# Design review: an antibody Fv against a Kocuria transcriptional regulator

The target is a transcriptional regulator from Kocuria, possibly a single domain of it: MQSARQRFADSKPYEIVDQWEDLQGPTTGTITLPQRLCWAPYRTLDLSTIGGRRVLVREVMDNGTKEDQAHYLNGRIIQSVWNEMLLPPATRKRWATRFPDKLSRVGKHD

The starting antibody Fv: VH: EVQLQESGAELMKPGASVKISCKATGYNVVEYLMEWIKQRPGHSLEWIGEILPANGYIYYNEKVKGKVTFTADASSNTAYMQLSSLTSEDSAVYYCARDDGDDSYWGQGTTLTVSS VL: DIELTQSPATLSVTPGDSVSLSCRASQSVGKQLHWYQQKSHESPRLLIKYASQSMSGIPSRFSGSGSGTDFTLSINSVETEDFGVYFCQQILDFPVTFGGGTKLDIK

The site spans a target loop from Gln24 to Gly29, a patch around Ser48 and Ile50, and helical residues including Glu21, Arg76 and Ser80. At the start, the light chain lies along the loop while heavy-chain CDR-H2 covers target Ile50 and Ser80. Heavy-chain Glu35 and Glu50 both form salt bridges with target Arg76.

However believable they look, all structures and binding effects here are computed, not measured. Numbering is sequential along each chain, with no antibody scheme applied. Each design is compared with the parent, meaning the best design up to that point.

## Heavy-chain asparagine 55 to histidine and aspartate 99 to glutamate; light-chain tyrosine 50 to tryptophan and leucine 92 to asparagine

Predicted binding is much weaker, and the complex cannot be placed reliably. In the parent, heavy-chain Asn55 hydrogen-bonds to target Ser80 and Glu84, and light-chain Tyr50 to the backbone of target Thr27 and Thr28. Larger rings may disrupt both anchors, though no single mutation can be blamed.

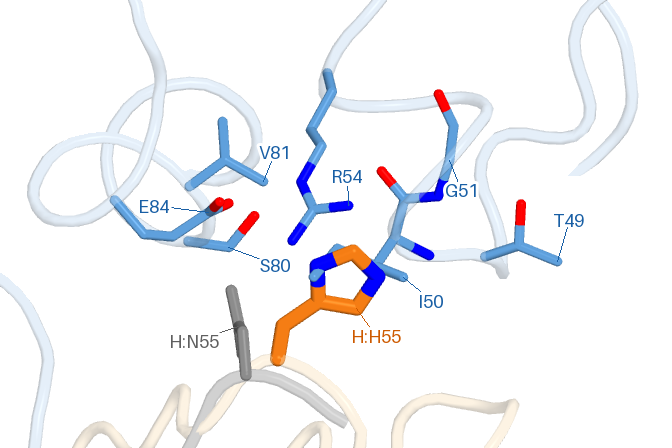
Heavy-chain asparagine 55 to histidine, overlaid on the parent's pose near target Ile50, Ser80 and Glu84, with the old side chain gray, the new one orange and target residues blue. The close-ups each come from a single predicted structure, whose polar contacts are dashed; a bond that most other predictions lack is treated as absent in the text.

## Heavy-chain glycine 56 to asparagine and tyrosine 57 to alanine

The calculation strongly disfavors this CDR-H2 pair and finds no dependable pose. Alanine removes the ring resting against target Ser80 and Gly107, while replacing glycine may strain the antibody's turn.

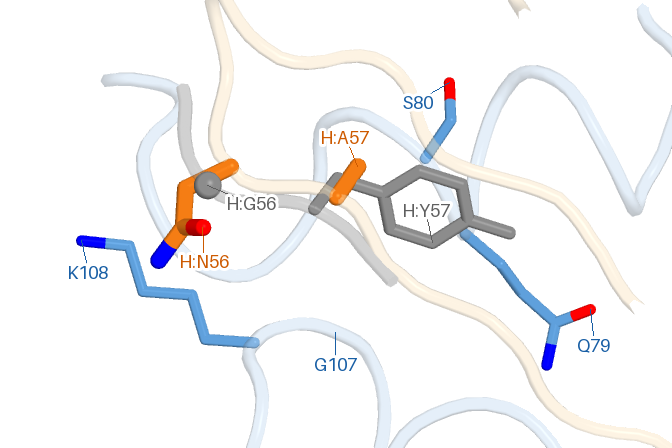
Heavy-chain tyrosine 57 to alanine and glycine 56 to asparagine, overlaid on the parent's pose near target Ser80 and Gly107.

## Light-chain leucine 92 to isoleucine

Computed binding goes down sharply, and the pose becomes uncertain. The parent's leucine, in CDR-L3, leans against target Glu21. Isoleucine branches closer to the backbone, but the contacts do not explain so large an effect.

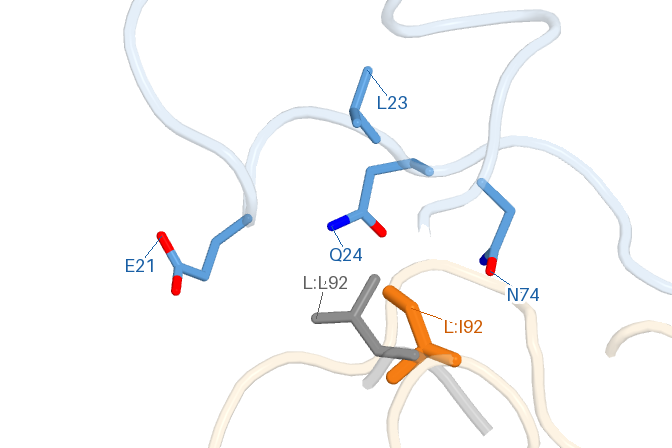
Light-chain leucine 92 to isoleucine, beside target Glu21 and Gln24.

## Heavy-chain tyrosine 32 to serine and aspartate 100 to alanine; light-chain leucine 92 to isoleucine and aspartate 93 to tyrosine

Predicted binding is much stronger, and this design becomes the parent. Light-chain Asp93 had a salt bridge to target Lys102 but sat close to the like-charged Glu21. Tyrosine gives up the bridge, lies against Glu21 and hydrogen-bonds to its backbone and to target Gln24, plausibly relieving repulsion. Light-chain Ile92 now rests on Gln24, so a mutation disfavored alone can belong to a favored set.

Heavy-chain Ser32 only grazes target Ser48 and Thr49, where tyrosine sat firmly, and Ala100 brushes Ser48. The smaller residues may allow a closer approach: heavy-chain Glu31 gains a backbone hydrogen bond to target Ile50, Leu33 meets target Arg53, and Arg98 bonds to target Ser48. The credit belongs to the set.

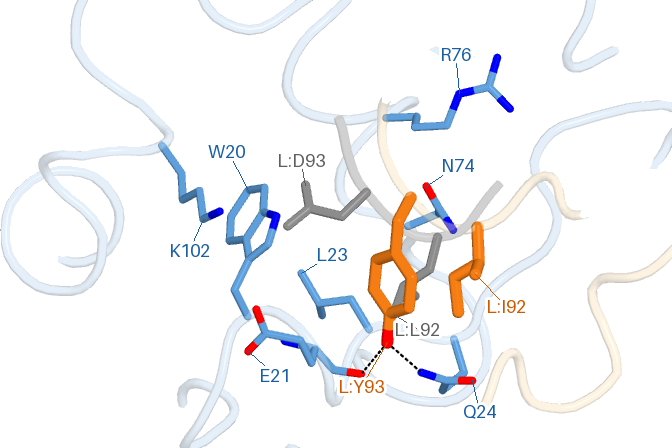
Light-chain aspartate 93 to tyrosine and leucine 92 to isoleucine, near target Glu21, Gln24 and Lys102.

## Heavy-chain glutamate 35 to aspartate; light-chain isoleucine 91 to valine

Computed binding goes up, and both mutations are carried forward. The shorter heavy-chain Asp35 gives up the salt bridge to target Arg76, so that bridge appears dispensable. Light-chain Val91 keeps its backbone hydrogen bond to Arg76 and adds one to target Thr27, perhaps because less bulk lets the loops approach.

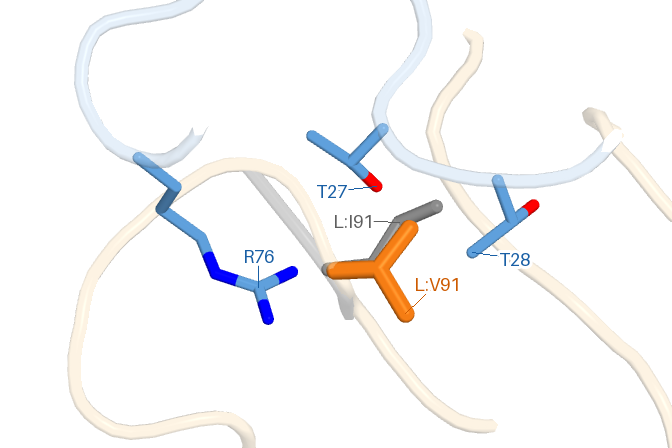
Light-chain isoleucine 91 to valine, with target Thr27, Thr28 and Arg76.

## Heavy-chain leucine 33 to aspartate; light-chain tyrosine 50 to tryptophan, isoleucine 92 to valine and tyrosine 93 to leucine

This design is heavily disfavored by the calculation, with no reliable pose. It removes the leucine lying against target Arg53 and both tyrosine hydroxyls, which probably secure the target's stretch from Glu21 to Thr28.

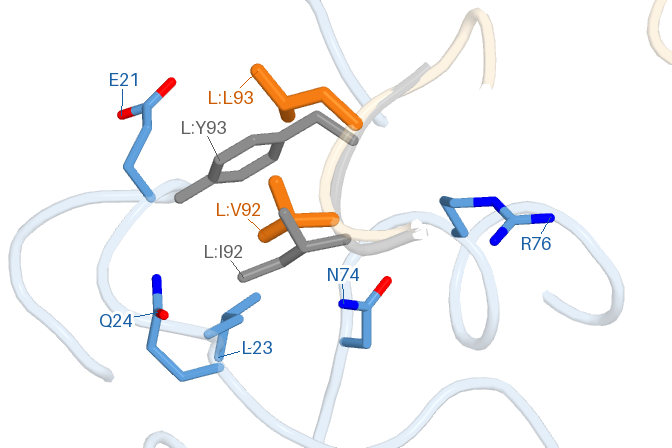
Light-chain isoleucine 92 to valine and tyrosine 93 to leucine, overlaid on the parent's pose near target Glu21, Gln24 and Asn74.

## Heavy-chain serine 32 to threonine and leucine 33 to phenylalanine; light-chain tyrosine 93 to tryptophan and phenylalanine 94 to proline

Predicted binding is far weaker, and the arrangement is unresolved. Added CDR-H1 bulk may crowd target Ser48. In CDR-L3, proline removes the ring lying against target Arg76, and tryptophan may not reproduce tyrosine's hydrogen bonds.

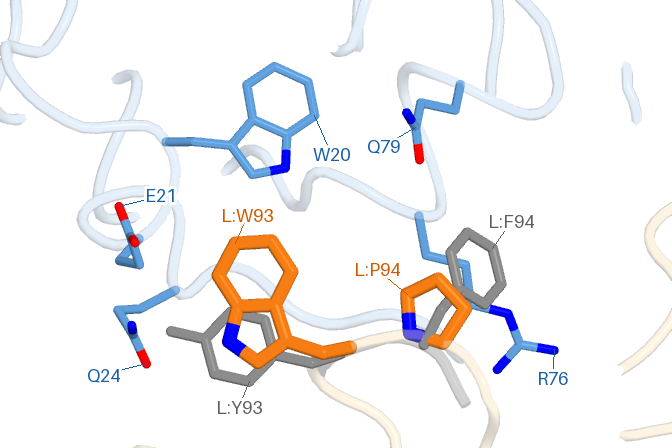
Light-chain tyrosine 93 to tryptophan and phenylalanine 94 to proline, near target Glu21, Gln24 and Arg76.

## Heavy-chain asparagine 55 to aspartate and arginine 98 to tyrosine

Computed binding goes down steeply, leaving no trustworthy pose. Aspartate cannot donate asparagine's hydrogen bond to the target Ser80 backbone and brings negative charge near target Glu84. The arginine that bonds to target Ser48 is also gone, and either change could be responsible.

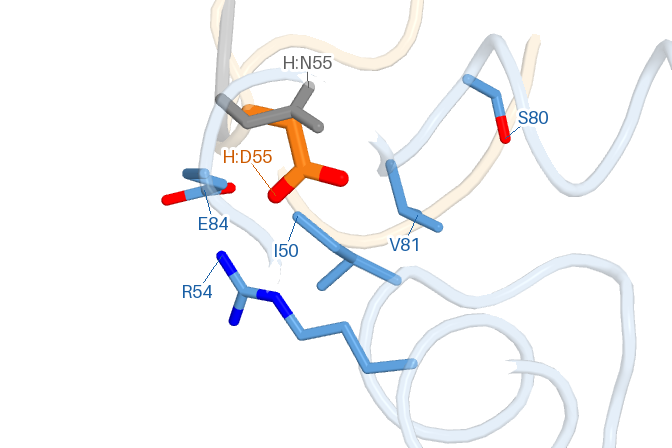
Heavy-chain asparagine 55 to aspartate, overlaid on the parent's pose near target Ile50, Ser80 and Glu84.

## Heavy-chain glutamate 50 to lysine; light-chain tyrosine 93 to phenylalanine

The pair is strongly disfavored by the calculation, and its placement is uncertain. Lysine turns the remaining salt bridge with target Arg76 into a likely repulsion. Phenylalanine lacks the hydroxyl for bonding near target Glu21 and Gln24.

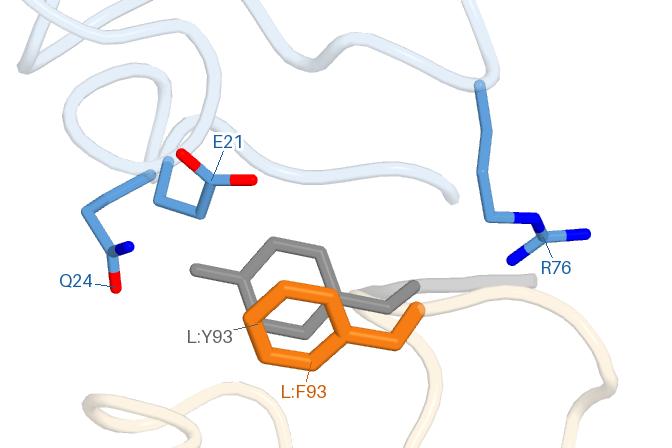
Light-chain tyrosine 93 to phenylalanine, overlaid on the parent's pose near target Glu21, Gln24 and Arg76.

## Heavy-chain serine 32 to glutamine and glycine 101 to alanine

Predicted binding is much weaker, without a settled pose. The original residues make only glancing contact, serine with target Ser48 and Thr49, and glycine with target Gly29, Thr30 and Asp46. Light contact need not mean spare room, and larger side chains may not fit.

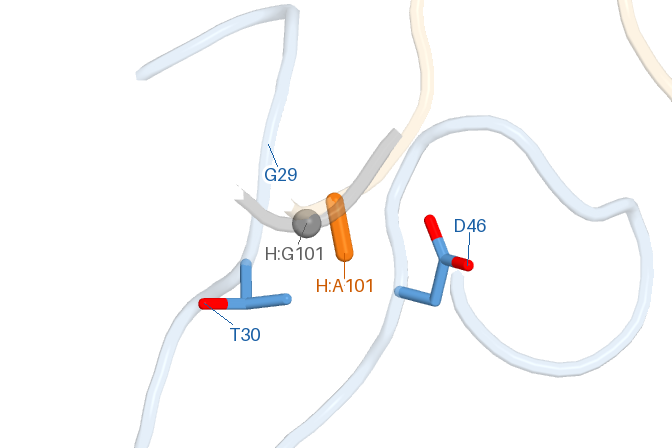
Heavy-chain glycine 101 to alanine, with target Gly29, Thr30 and Asp46.

## Light-chain glutamine 32 to serine and isoleucine 92 to tyrosine

Computed binding goes down a long way. Light-chain Tyr92 reaches the backbone of target Trp20, Glu21 and Leu23, but the short Ser32 loses glutamine's hydrogen bonds to the backbone of target Gln24 and Gly25. Light-chain Val91 also lets go of target Thr27. The new bonds apparently do not repay these losses.

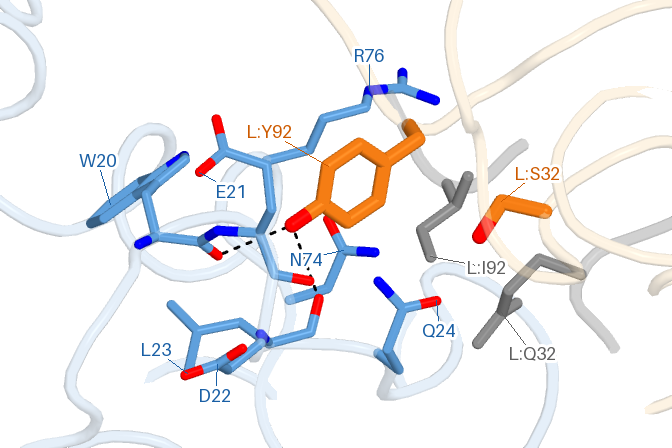
Light-chain isoleucine 92 to tyrosine and glutamine 32 to serine, near target Trp20, Glu21, Gln24 and Asn74.

## Heavy-chain leucine 33 to proline, arginine 98 to serine and glycine 101 to alanine; light-chain glycine 30 to tyrosine

The calculation heavily disfavors this design and cannot position it with confidence. Heavy-chain Leu33 and Arg98 both hydrogen-bond to target Ser48 in the parent; proline may disturb the first bond, and serine is probably too short for the second. Replacing the two glycines could add crowding.

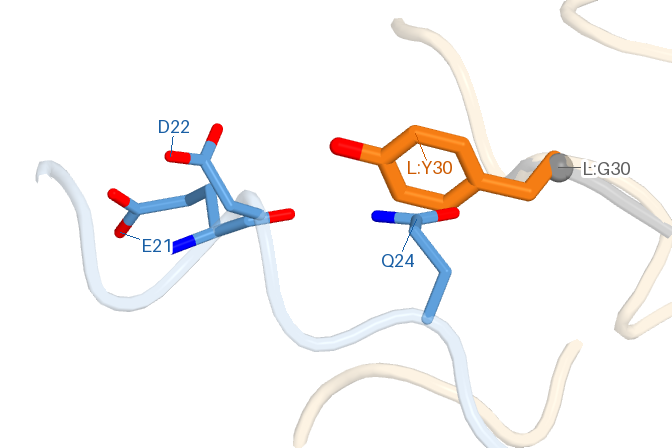
Light-chain glycine 30 to tyrosine, overlaid on the parent's pose near target Glu21, Asp22 and Gln24.

## Heavy-chain aspartate 99 to leucine

Predicted binding is stronger, making this the new parent. Leucine has less contact with target Thr28 than aspartate had, so the benefit seems indirect. Heavy-chain Arg98 gains a salt bridge to target Asp46, Ala100 a backbone hydrogen bond to target Gly29, and Tyr57 contact with target Gly107, although light-chain Tyr50 loses a bond to Thr28. Removing the charge may let CDR-H3 settle and free its arginine.

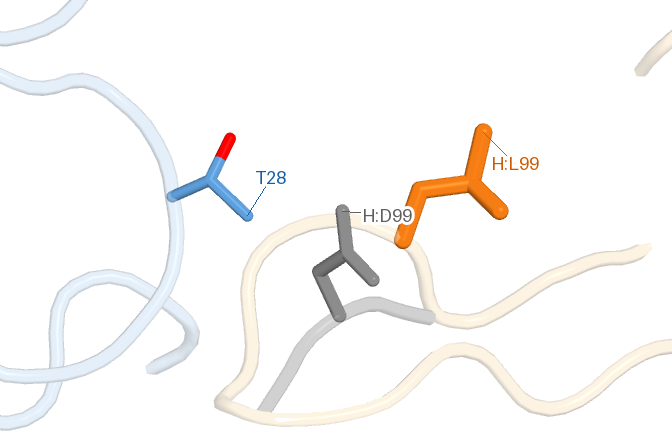
Heavy-chain aspartate 99 to leucine, beside target Thr28.

## Light-chain valine 91 to threonine

Computed binding is essentially unchanged, and valine stays. The similarly shaped threonine bonds to target Thr27 through its hydroxyl, replacing a backbone bond. Light-chain Tyr50 gains a hydrogen bond to target Thr28 while His34 loses one, seemingly an even exchange.

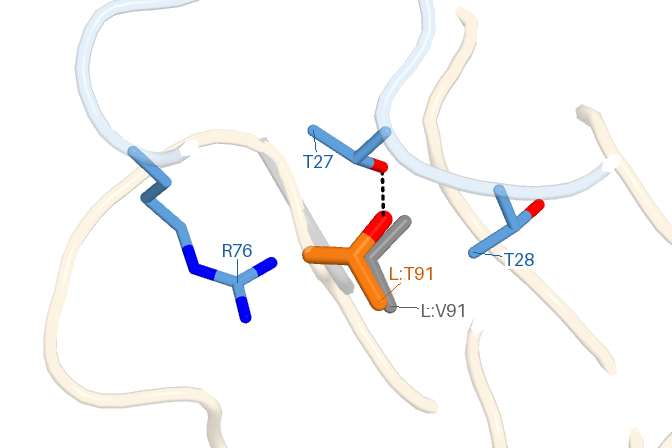
Light-chain valine 91 to threonine, with target Thr27, Thr28 and Arg76.

## Light-chain glycine 30 to leucine and isoleucine 92 to tryptophan

Predicted binding is far weaker. Leucine finds no lasting contact, and tryptophan still meets target Gln24 but loses the backbone bond to target Asn74. Light-chain His34 and heavy-chain Asp102 lose contacts with target Thr28 and Gly29 respectively, suggesting that the bulk shifts the interface.

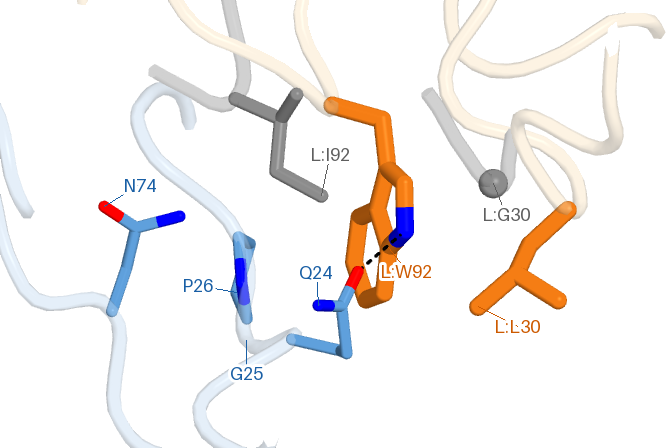
Light-chain isoleucine 92 to tryptophan and glycine 30 to leucine, near target Gln24, Pro26 and Asn74.

## Heavy-chain tyrosine 57 to phenylalanine and aspartate 102 to tyrosine; light-chain tyrosine 93 to alanine and phenylalanine 94 to isoleucine

Computed binding goes down greatly. Heavy-chain Tyr102 loses aspartate's hydrogen bonds to target Thr30, and Phe57 no longer reaches target Gly107. Light-chain Ala93 abandons target Glu21 and Gln24, although Ile94 still rests on target Arg76. The losses probably accumulate.

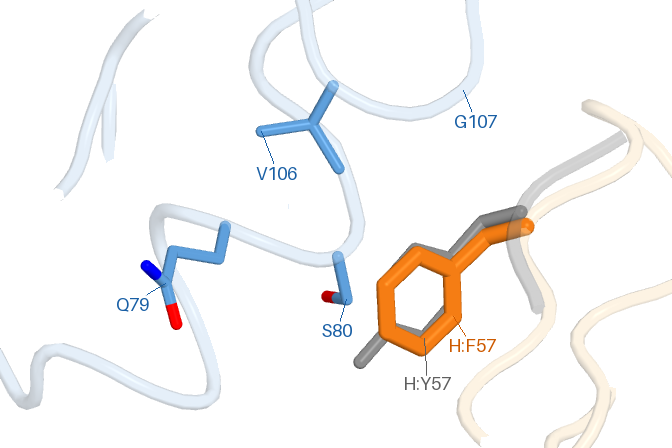
Heavy-chain tyrosine 57 to phenylalanine, near target Gln79, Ser80 and Gly107.

## Light-chain glycine 30 to serine

The calculation shows no real preference, so glycine is retained. Both residues merely skim target Gln24, suggesting that this CDR-L1 position accepts a small side chain without profiting from it.

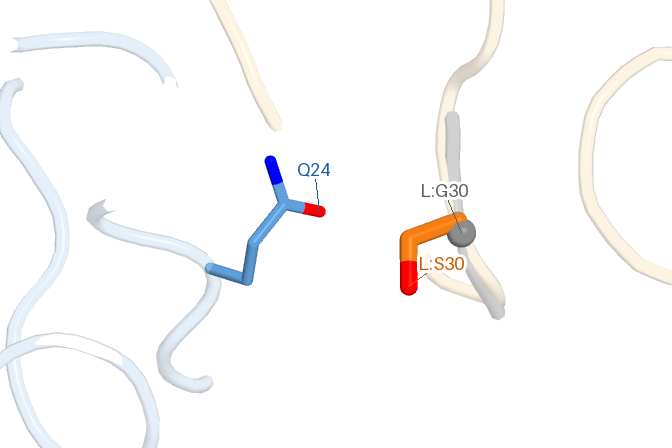
Light-chain glycine 30 to serine, beside target Gln24.

## Heavy-chain tyrosine 57 to leucine and glycine 101 to serine

Predicted binding is much weaker. Leucine keeps target Ser80 and Gly107 but loses Gln79. Serine forfeits glycine's backbone bond to target Gly29, and heavy-chain Arg98 loses its salt bridge to target Asp46, hinting that CDR-H3 is displaced.

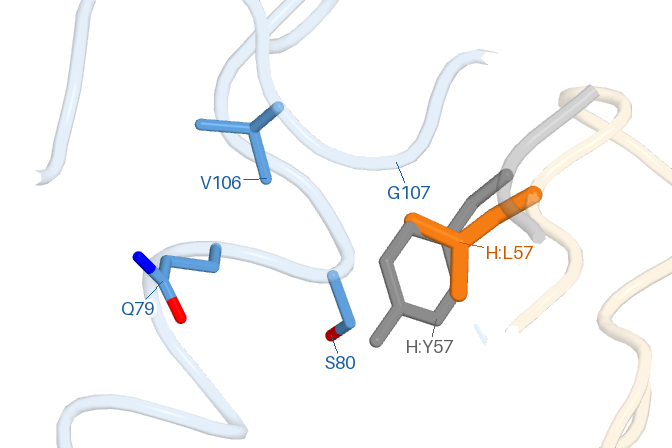
Heavy-chain tyrosine 57 to leucine, near target Gln79, Ser80 and Gly107.

## The final design and what the target wants

The best design is the one completed by heavy-chain aspartate 99 to leucine: VH: EVQLQESGAELMKPGASVKISCKATGYNVVESLMDWIKQRPGHSLEWIGEILPANGYIYYNEKVKGKVTFTADASSNTAYMQLSSLTSEDSAVYYCARLAGDDSYWGQGTTLTVSS VL: DIELTQSPATLSVTPGDSVSLSCRASQSVGKQLHWYQQKSHESPRLLIKYASQSMSGIPSRFSGSGSGTDFTLSINSVETEDFGVYFCQQVIYFPVTFGGGTKLDIK

It also carries heavy-chain Ser32, Asp35 and Ala100, and light-chain Val91, Ile92 and Tyr93. Its predicted binding is much stronger than the start's, and its modelled interface is confident.

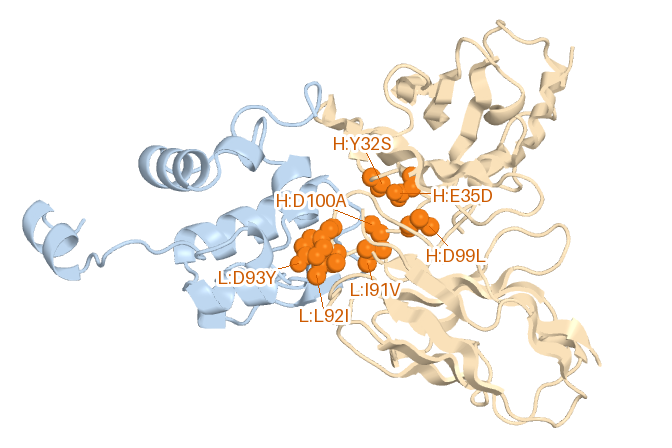
The whole final complex, with the target pale blue, the binder pale orange and side chains that differ from the start as orange spheres.

The predictions favor hydrogen bonding along the target's stretch from Glu21 to Thr30, supplied by polar side chains at light-chain Gln32, His34, Tyr50 and Tyr93 and heavy-chain Asp102. Target Arg76 is matched by an acid at heavy-chain 50 and a nonpolar side chain at light-chain 94. Target Asp46 and Ser48 pair with heavy-chain Arg98. Around target Ile50 and Ser80, the favored heavy chain offers nonpolar Leu52 and Ala54, a hydrogen-bond donor at Asn55 and the ring of Tyr57.

The calculations also favor small residues at heavy-chain 32 and 100, glycine at heavy-chain 101, and leucine over aspartate at heavy-chain 99. They argue against an acid facing target Glu21, a base facing target Arg76, and bulky residues at light-chain 30 and 92. Most of these preferences are inferred from combined mutations, and, as light-chain Ile92 shows, a residue's predicted value can depend on the rest of the design.